A glycine lay midway along a helix of the target, a methyltransferase from Pseudomonadota, leaving a gap among hydrophobic side chains that was flanked by an aspartate and a glutamate. A nanobody (VHH) directed at this site was edited in steps, each made on the best design so far, called the reference. All structures and effects on binding described here were predicted by computation, and none was measured.

Target sequence: MTFFGVKANSVVVDVEEHRGKPDQPQDPLAKLGYVRQDVAIGFAEVGGFKFVGSSEVNANPKDTKDYPGGVWTLPPSYKLGQEDHAKYEAISESDRFILKFQKP

Starting nanobody: EVQLQASGGGLVQPGGSLRLSCAASGITLDDYLMSWYRQAPGKQREVVATIFVPGLEVYQDSVEGRFTISRDMAKNTVYLQMNSLKPEDTAVYFCNARNIRTPLDEYWGQGTQVTVSS

Here is the predicted structure of the unmutated complex.
């Protein structure tokens, strides 16, 4: 049913990813687990989703994004086990963005 | 003041080619996600192609293999090369710049009409 030509919202999706550095090339396979925020937005919008907002609640500026085990070096995974464990505990979980999309 | 000046539209026969240009001022392209959108009559505006810094490109399925987005950083200009044009490509085409770090910040150019008709 159309109400004065107004279209109801159909789908809302939240996407959370480990934030890649915006000034570095995006690895197309994300082998180290990081995805640039702009790349995530661009791919979703080409796929027909509309970007409508974001959240920085899980941002972490301590995440240097340069670990031997990729993002999984950090908690909770601790991919390197006890190697430099106190270092990775002090960094805490990765720097993450949350994006909100609507499918028209 | 940010301005995006889109140009290069026109009337072309099916199978023909056009090249759209989007000259930007007031921004540096390496800080922005640059896209071409299009809007056909009675349809919602849709993304056609997006280019990321330093050069990753992504395309809507219906244009992949036919359209190429590119940019010239020295001219601060984004291009859309459109080959093998079809009547369903008929639309007003818009250039868009989205700030990479504050992605709710967008700028739009005025549209340029592309008409593909036999």
């Amino acid at each position: 049913m159309t109400f004065f030509g107004v279209k109801a919202n159909s789908v809302v999706v939240d996407v959370e990813e480990h934030r890649g550095k915006p000034d570095q090339p995006q690895d197309p396979l994300a082998k180290l687990g990081y995805v640039r925020q702009d790349v995530a937005i661009g791919f979703a919008e080409v796929g027909g989703f509309k970007f409508v907002g974001s959240s920085e609640v899980n941002a972490n500026p301590k995440d240097t994004k340069d670990y031997p085990g990729g993002v999984w070096t950090l908690p909770p995974s601790y991919k390197l086990g006890q190697e430099d464990h106190a270092k990775y505990e002090a960094i805490s979980e990765s720097d993450r963005f949350i994006l909100k999309f609507q499918k028209p | 003041e940010v301005q995006l000046q889109a140009s290069g539209g026109g009337l072309v026969q099916p199978g023909g080619s056009l090249r759209l240009s989007c000259a930007a001022s007031g921004i540096t392209l390496d800080d922005y996600l640059m896209s071409w959108y299009r809007q056909a009559p009675g349809k919602q505006r849709e993304v056609v192609a997006t280019i990321f810094v330093p050069g990753l490109e992504v395309y809507q399925d219906s244009v992949e293999g036919r359209f190429t987005i590119s940019r010239d950083m020295a001219k601060n200009t984004v291009y859309l090369q459109m080959n093998s044009l079809k009547p369903e490509d008929t639309a007003v085409y818009f250039c868009n710049a989205r700030n990479i770090r504050t992605p709710l910040d967008e700028y739009w150019g005025q549209g340029t009409q592309v008409t593909v008709s036999s």

Numbering is sequential along each chain and follows no antibody scheme. In the starting model, the binder's CDR2 covered the target's G42 and its neighbours V39, F43 and V46, while CDR3 reached target I41, strand residue F51 and loop residue P22. From the framework, Y37 hydrogen-bonded to target E45, and V47 rested against target E45 and V46.

The first step, Y59→R, I100→L and L104→Y, was predicted to weaken binding greatly. Binder Y59 had only grazed target V46, whereas I100 had rested on target D38 and L104 on target F51. The variant could not be placed reliably, so the damaging edit remained unidentified.

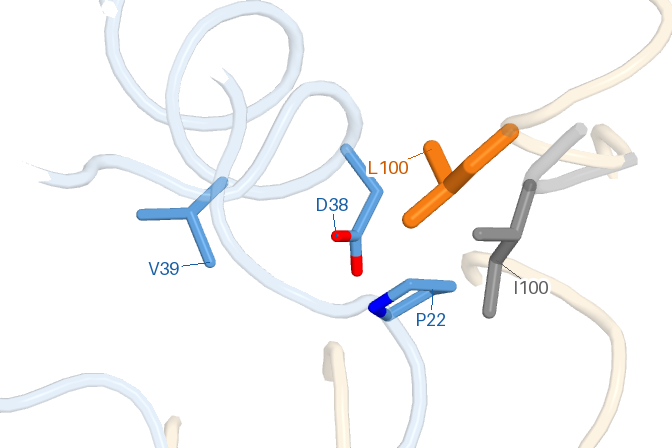
I100→L overlaid on the reference pose, with the old side chain gray, the new one orange and target P22, D38 and V39 blue. In every panel, a dashed line is a polar contact in that particular model; only those that persist from model to model count as bonds in the text.

Combining L33→M, F52→W and R101→G was computed to be strongly unfavorable. Binder F52 had lain across target D38, V39, G42 and F43, with CDR1's L33 brushing the same helix and R101 against target P22. No dependable pose emerged, but tryptophan may have crowded the helix, and glycine may have loosened CDR3.

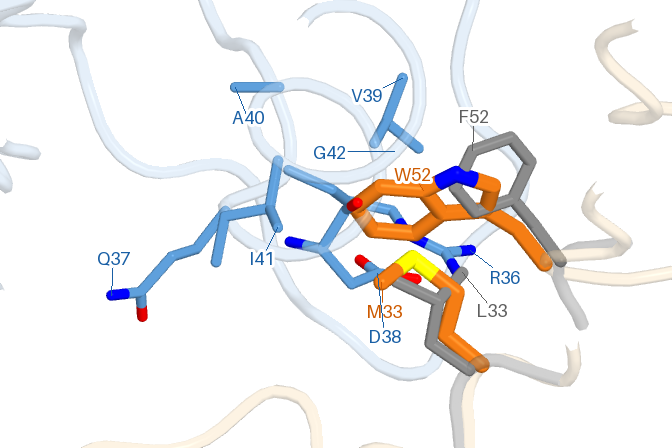
F52→W and L33→M overlaid on the reference pose, by target D38, V39, I41 and G42.

The CDR2 pair F52→Y and V58→F was predicted to weaken binding sharply. Both edits enlarged side chains already touching the helix, V58 at target F43 and V46. Crowding was plausible, although the new contacts could not be resolved.

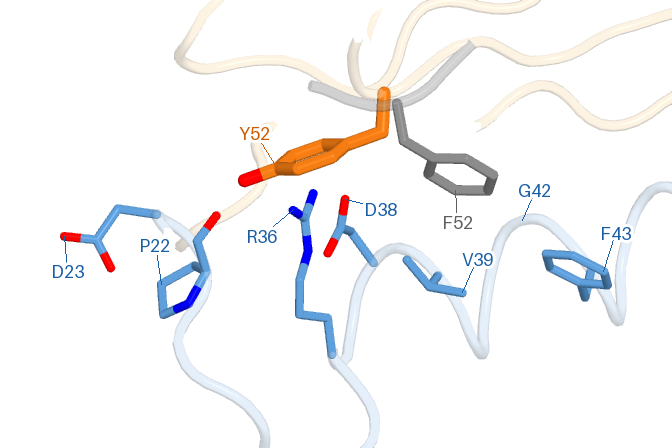
F52→Y superimposed on the reference pose, near target D38, V39, G42 and F43.

With L33→E as its partner, F52→Y was computed to be highly unfavorable. The binder's placement was uncertain, but a glutamate near target D38 could have repelled that acid, and the tyrosine hydroxyl may have lacked a partner where phenylalanine had fitted.

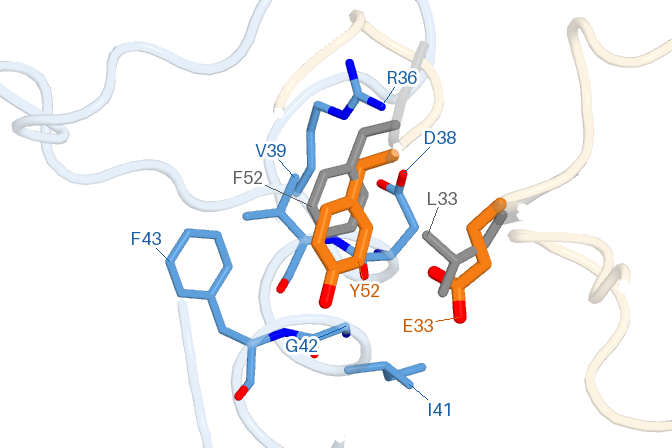
F52→Y and L33→E laid onto the reference pose, beside target D38, I41 and G42.

Together, L56→I and R98→K were predicted to weaken binding severely. Binder L56 had touched target V39 and F43, while R98 had leaned on target I41 and formed a salt bridge with E45. The edits preserved hydrophobicity and charge, suggesting that branching or reach mattered, though no reliable pose was available to confirm this.

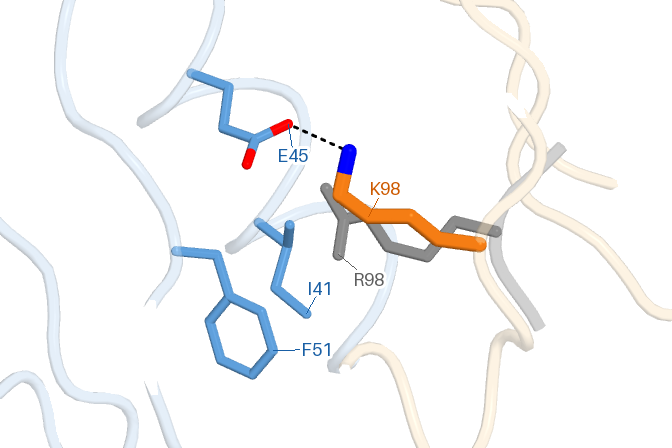
R98→K with target I41, E45 and F51.

A step comprising P54→E, P103→Q and L104→W was computed to be very unfavorable. Binder P54 had met target P25, P103 had covered target I41 and F51, and L104 had shared F51. Replacing rigid prolines with flexible polar residues may have cost both loop shape and nonpolar contact, but the variant's position was unresolved.

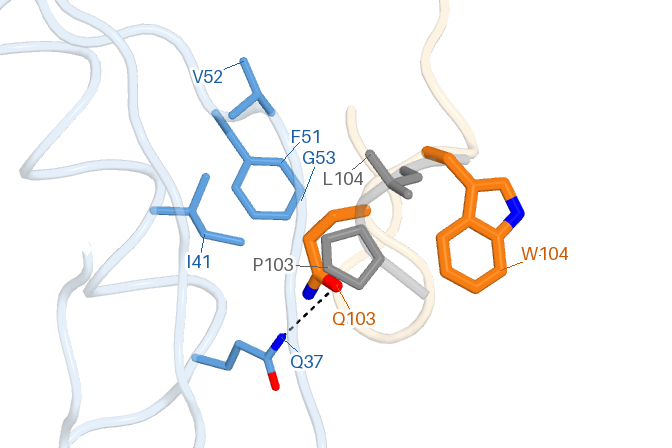
P103→Q and L104→W with target Q37, I41 and F51.

Pairing F52→A with Y59→R was predicted to weaken binding greatly. Binder residue 59 grazed target V46 both before and after. Alanine, however, only skimmed target R36, D38 and V39 and no longer reached G42 or F43, making the missing ring the likelier cause.

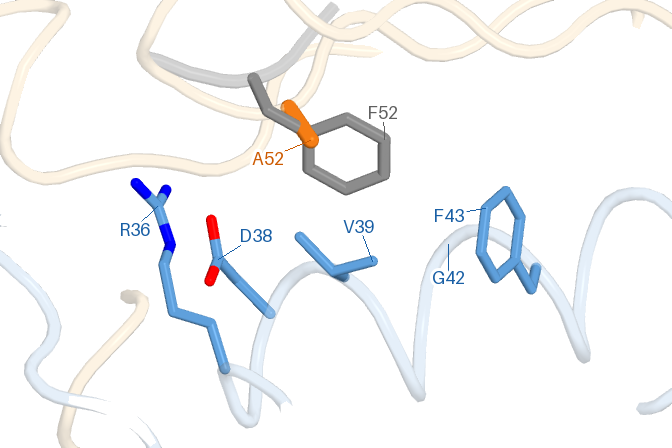
F52→A with target R36, D38, V39, G42 and F43.

The edits F52→W and V58→M were computed to be strongly unfavorable. The original residues had covered the target helix from D38 to V46, and their replacements gave no trustworthy pose. Larger and smaller residues at binder position 52 had now both fared badly, hinting at a close fit for phenylalanine, although other edits always accompanied them.

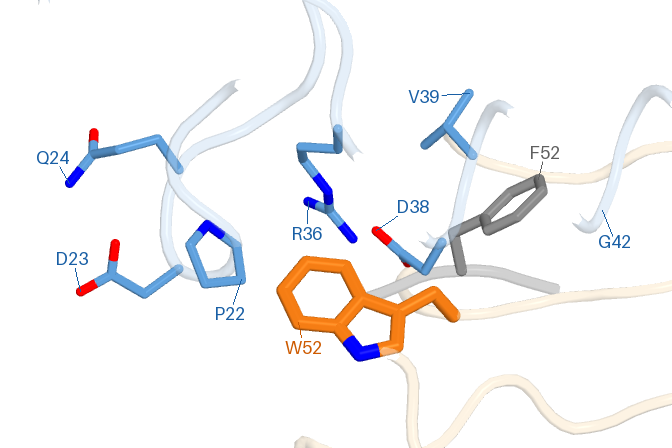
F52→W overlaid on the reference pose, near target R36, D38, V39 and G42.

In CDR3, I100→T with P103→I was predicted to weaken binding substantially. Threonine offered less nonpolar surface where I100 had met target D38, and isoleucine removed a backbone constraint over target I41 and F51. With the complex poorly defined, neither explanation could be preferred.

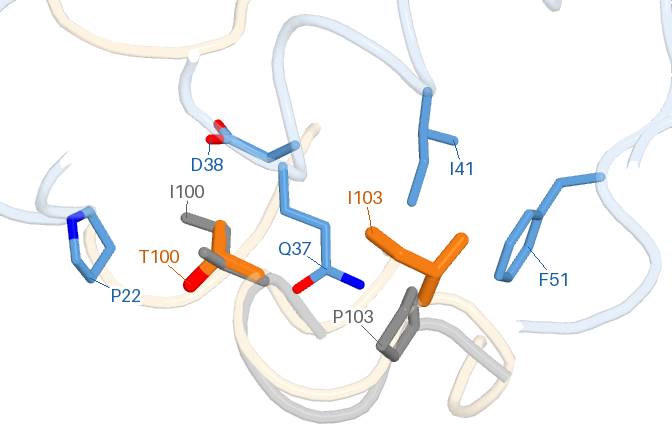
P103→I and I100→T laid onto the reference pose, by target D38, I41 and F51.

The combination of V53→N, V58→I and R101→Y was computed to be favorable. Binder N53 kept the backbone hydrogen bond to target R36, and Y101 kept the contact with target P22. I58 retained target F43 and V46 and also reached G42, perhaps filling the space better, though its contribution was not isolated. All three edits entered the reference.

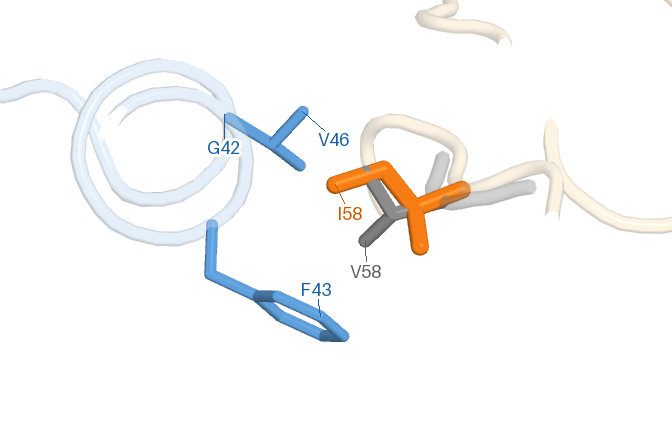
V58→I with target G42, F43 and V46.

On this new reference, L33→Y and F52→S were predicted to weaken binding greatly. Binder Y33 settled against target D38 and I41, and S52 hydrogen-bonded to D38, but the ring's cover over target V39 and G42 was gone. Binder R98 and I100 also lost target I41 and D38, respectively. The new interactions, including others from binder P54 and L56, apparently could not replace that packing.

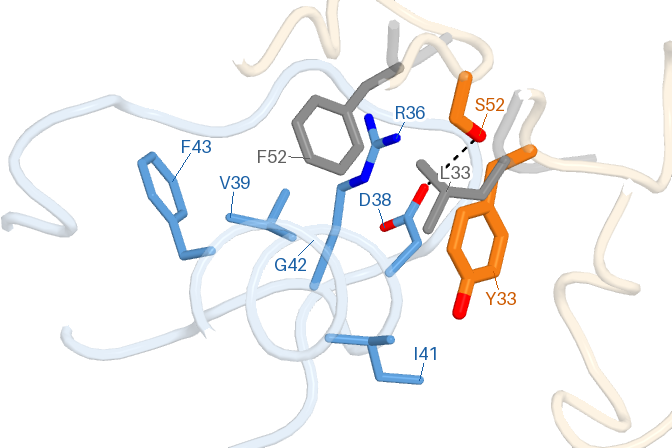
F52→S and L33→Y with target D38, V39, I41 and G42.

Introducing L33→D, I58→K and Y101→W was computed to be highly unfavorable. No credible pose resulted, leaving tryptophan's fit on target P22 unknown. An acid near target D38 and a lysine against the nonpolar target F43 and V46 were both plausible liabilities.

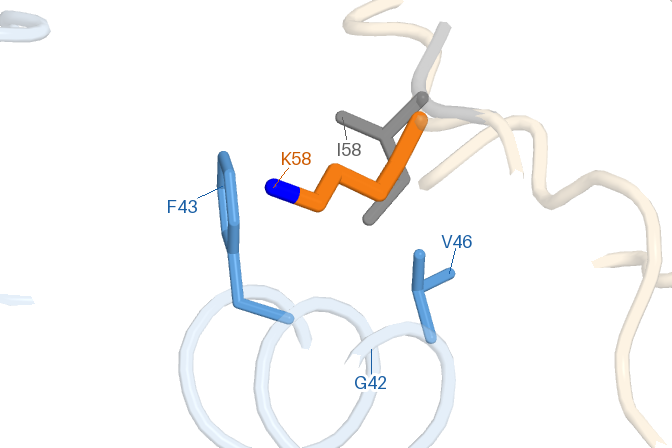
I58→K superimposed on the reference pose, against target G42, F43 and V46.

The step P54→V, R98→K and P103→I was predicted to weaken binding. Binder V54 only brushed target P25, and K98 kept the salt bridge to target E45 but lost F51. Binder N53 exchanged its backbone hydrogen bond to target R36 for another hydrogen bond to that residue. I103 added contacts with target Q37 and D38, so wider contact at one position did not ensure an overall gain.

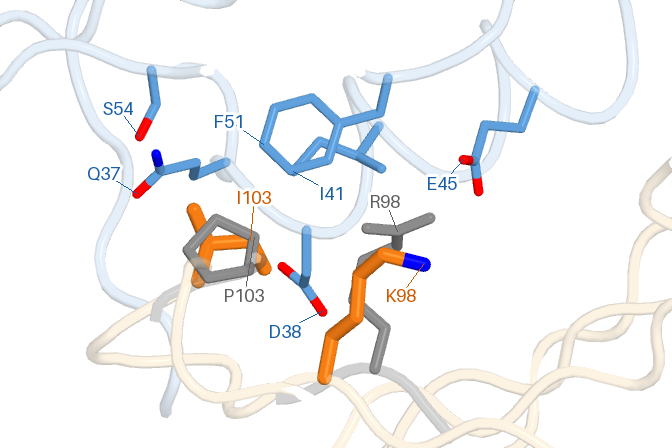
P103→I and R98→K with target Q37, D38, I41, E45 and F51.

Next, L33→I with P103→Y was computed to be unfavorable. Binder I33 gained target D38, and Y103 spread onto target Q37 and D38. Meanwhile, binder Y37 lost its hydrogen bond to target E45, F52 left target G42 and R98 left target I41. The new side chains may have nudged the binder out of its seat.

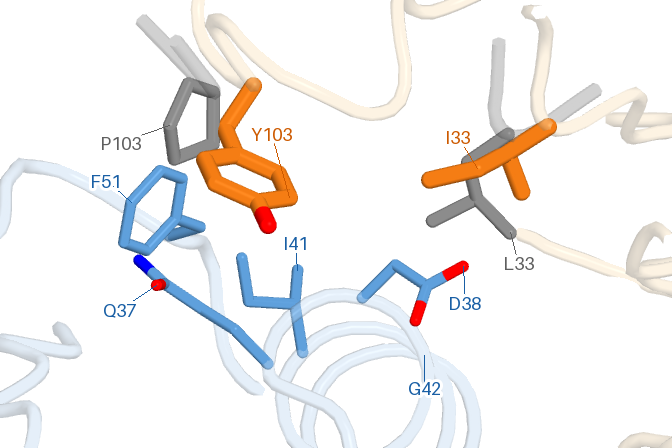
P103→Y and L33→I with target Q37, D38, I41, G42 and F51.

The alanine edits P54→A and Y59→A were predicted to leave binding essentially unchanged, and were not kept. Binder residue 54 drew back from target P25, residue 59 still grazed target V46, and I58 lost target G42. These contacts therefore seemed to matter little.

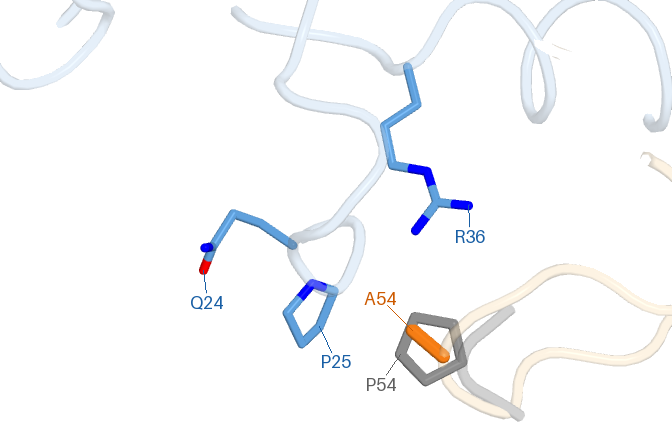
P54→A with target Q24, P25 and R36.

Making T28→S, E57→T and Y101→R was computed to be about neutral, and the reference stood. Binder positions 28 and 57 had no lasting target contact before or after, and I58 again lost target G42. Arginine lay on target P22 as tyrosine had, suggesting that Y101 was not the main source of the earlier gain.

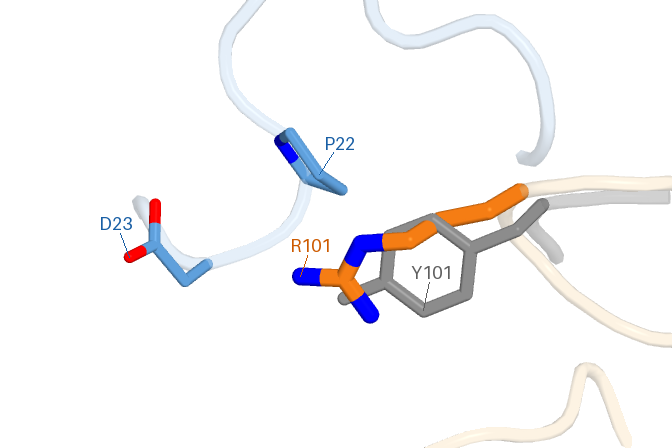
Y101→R with target P22 and D23.

The adjacent edits T102→N and P103→V were predicted to strengthen binding, and both were kept. Binder residue 102 made no steady contact in either form, while V103 held target I41 and F51 and added Q37. Binder L33, L56 and I100 gained target D38, F43 and P22, respectively, although I58 lost target G42 and R98 lost its salt bridge to target E45. Compact valine may have suited this nonpolar patch, but asparagine could also have reshaped the loop.

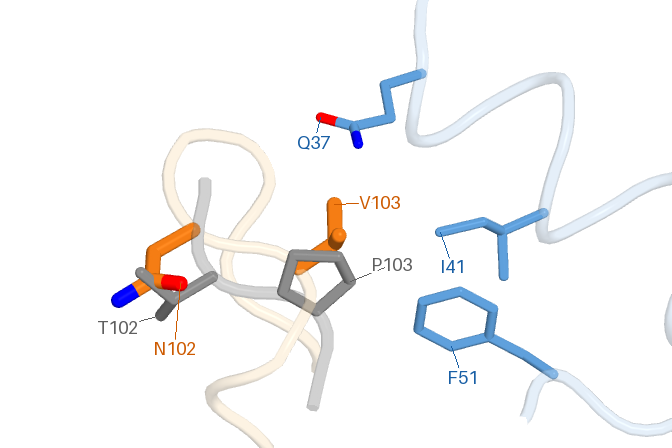
P103→V and T102→N with target Q37, I41 and F51.

This design, carrying V53→N, V58→I, R101→Y, T102→N and P103→V, was the best overall. It was predicted to bind far better than the starting nanobody, with moderate confidence in the modelled interface.

Final nanobody: EVQLQASGGGLVQPGGSLRLSCAASGITLDDYLMSWYRQAPGKQREVVATIFNPGLEIYQDSVEGRFTISRDMAKNTVYLQMNSLKPEDTAVYFCNARNIYNVLDEYWGQGTQVTVSS

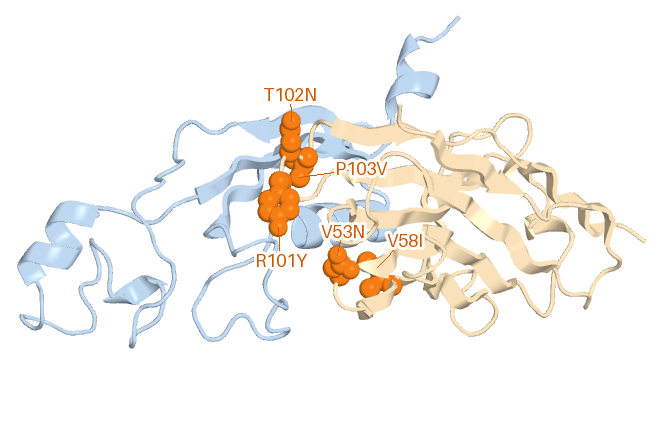
The final complex, with the target pale blue, the binder pale orange and side chains that differ from the start as orange spheres.

The predictions favored closely fitted nonpolar cover of the target helix and neighbouring F51. In the binder, this meant phenylalanine at 52 over target V39, G42 and F43, aliphatic residues at 56 and 58 along target F43 and V46, and R98, a compact V103 and L104 around target I41 and F51. Binder I100 covered target P22 and D38, while Y37 and the backbone at 53 supplied hydrogen bonds to target E45 and R36. Alanine was tolerated at binder positions 54 and 59, as was either arginine or tyrosine at 101, and the salt bridge appeared dispensable. Although no edit was tested alone, the predictions argued against replacing binder F52, shortening R98 to lysine, or placing an acid at 33, a charged or bulky residue at 58, or anything larger than valine at 103.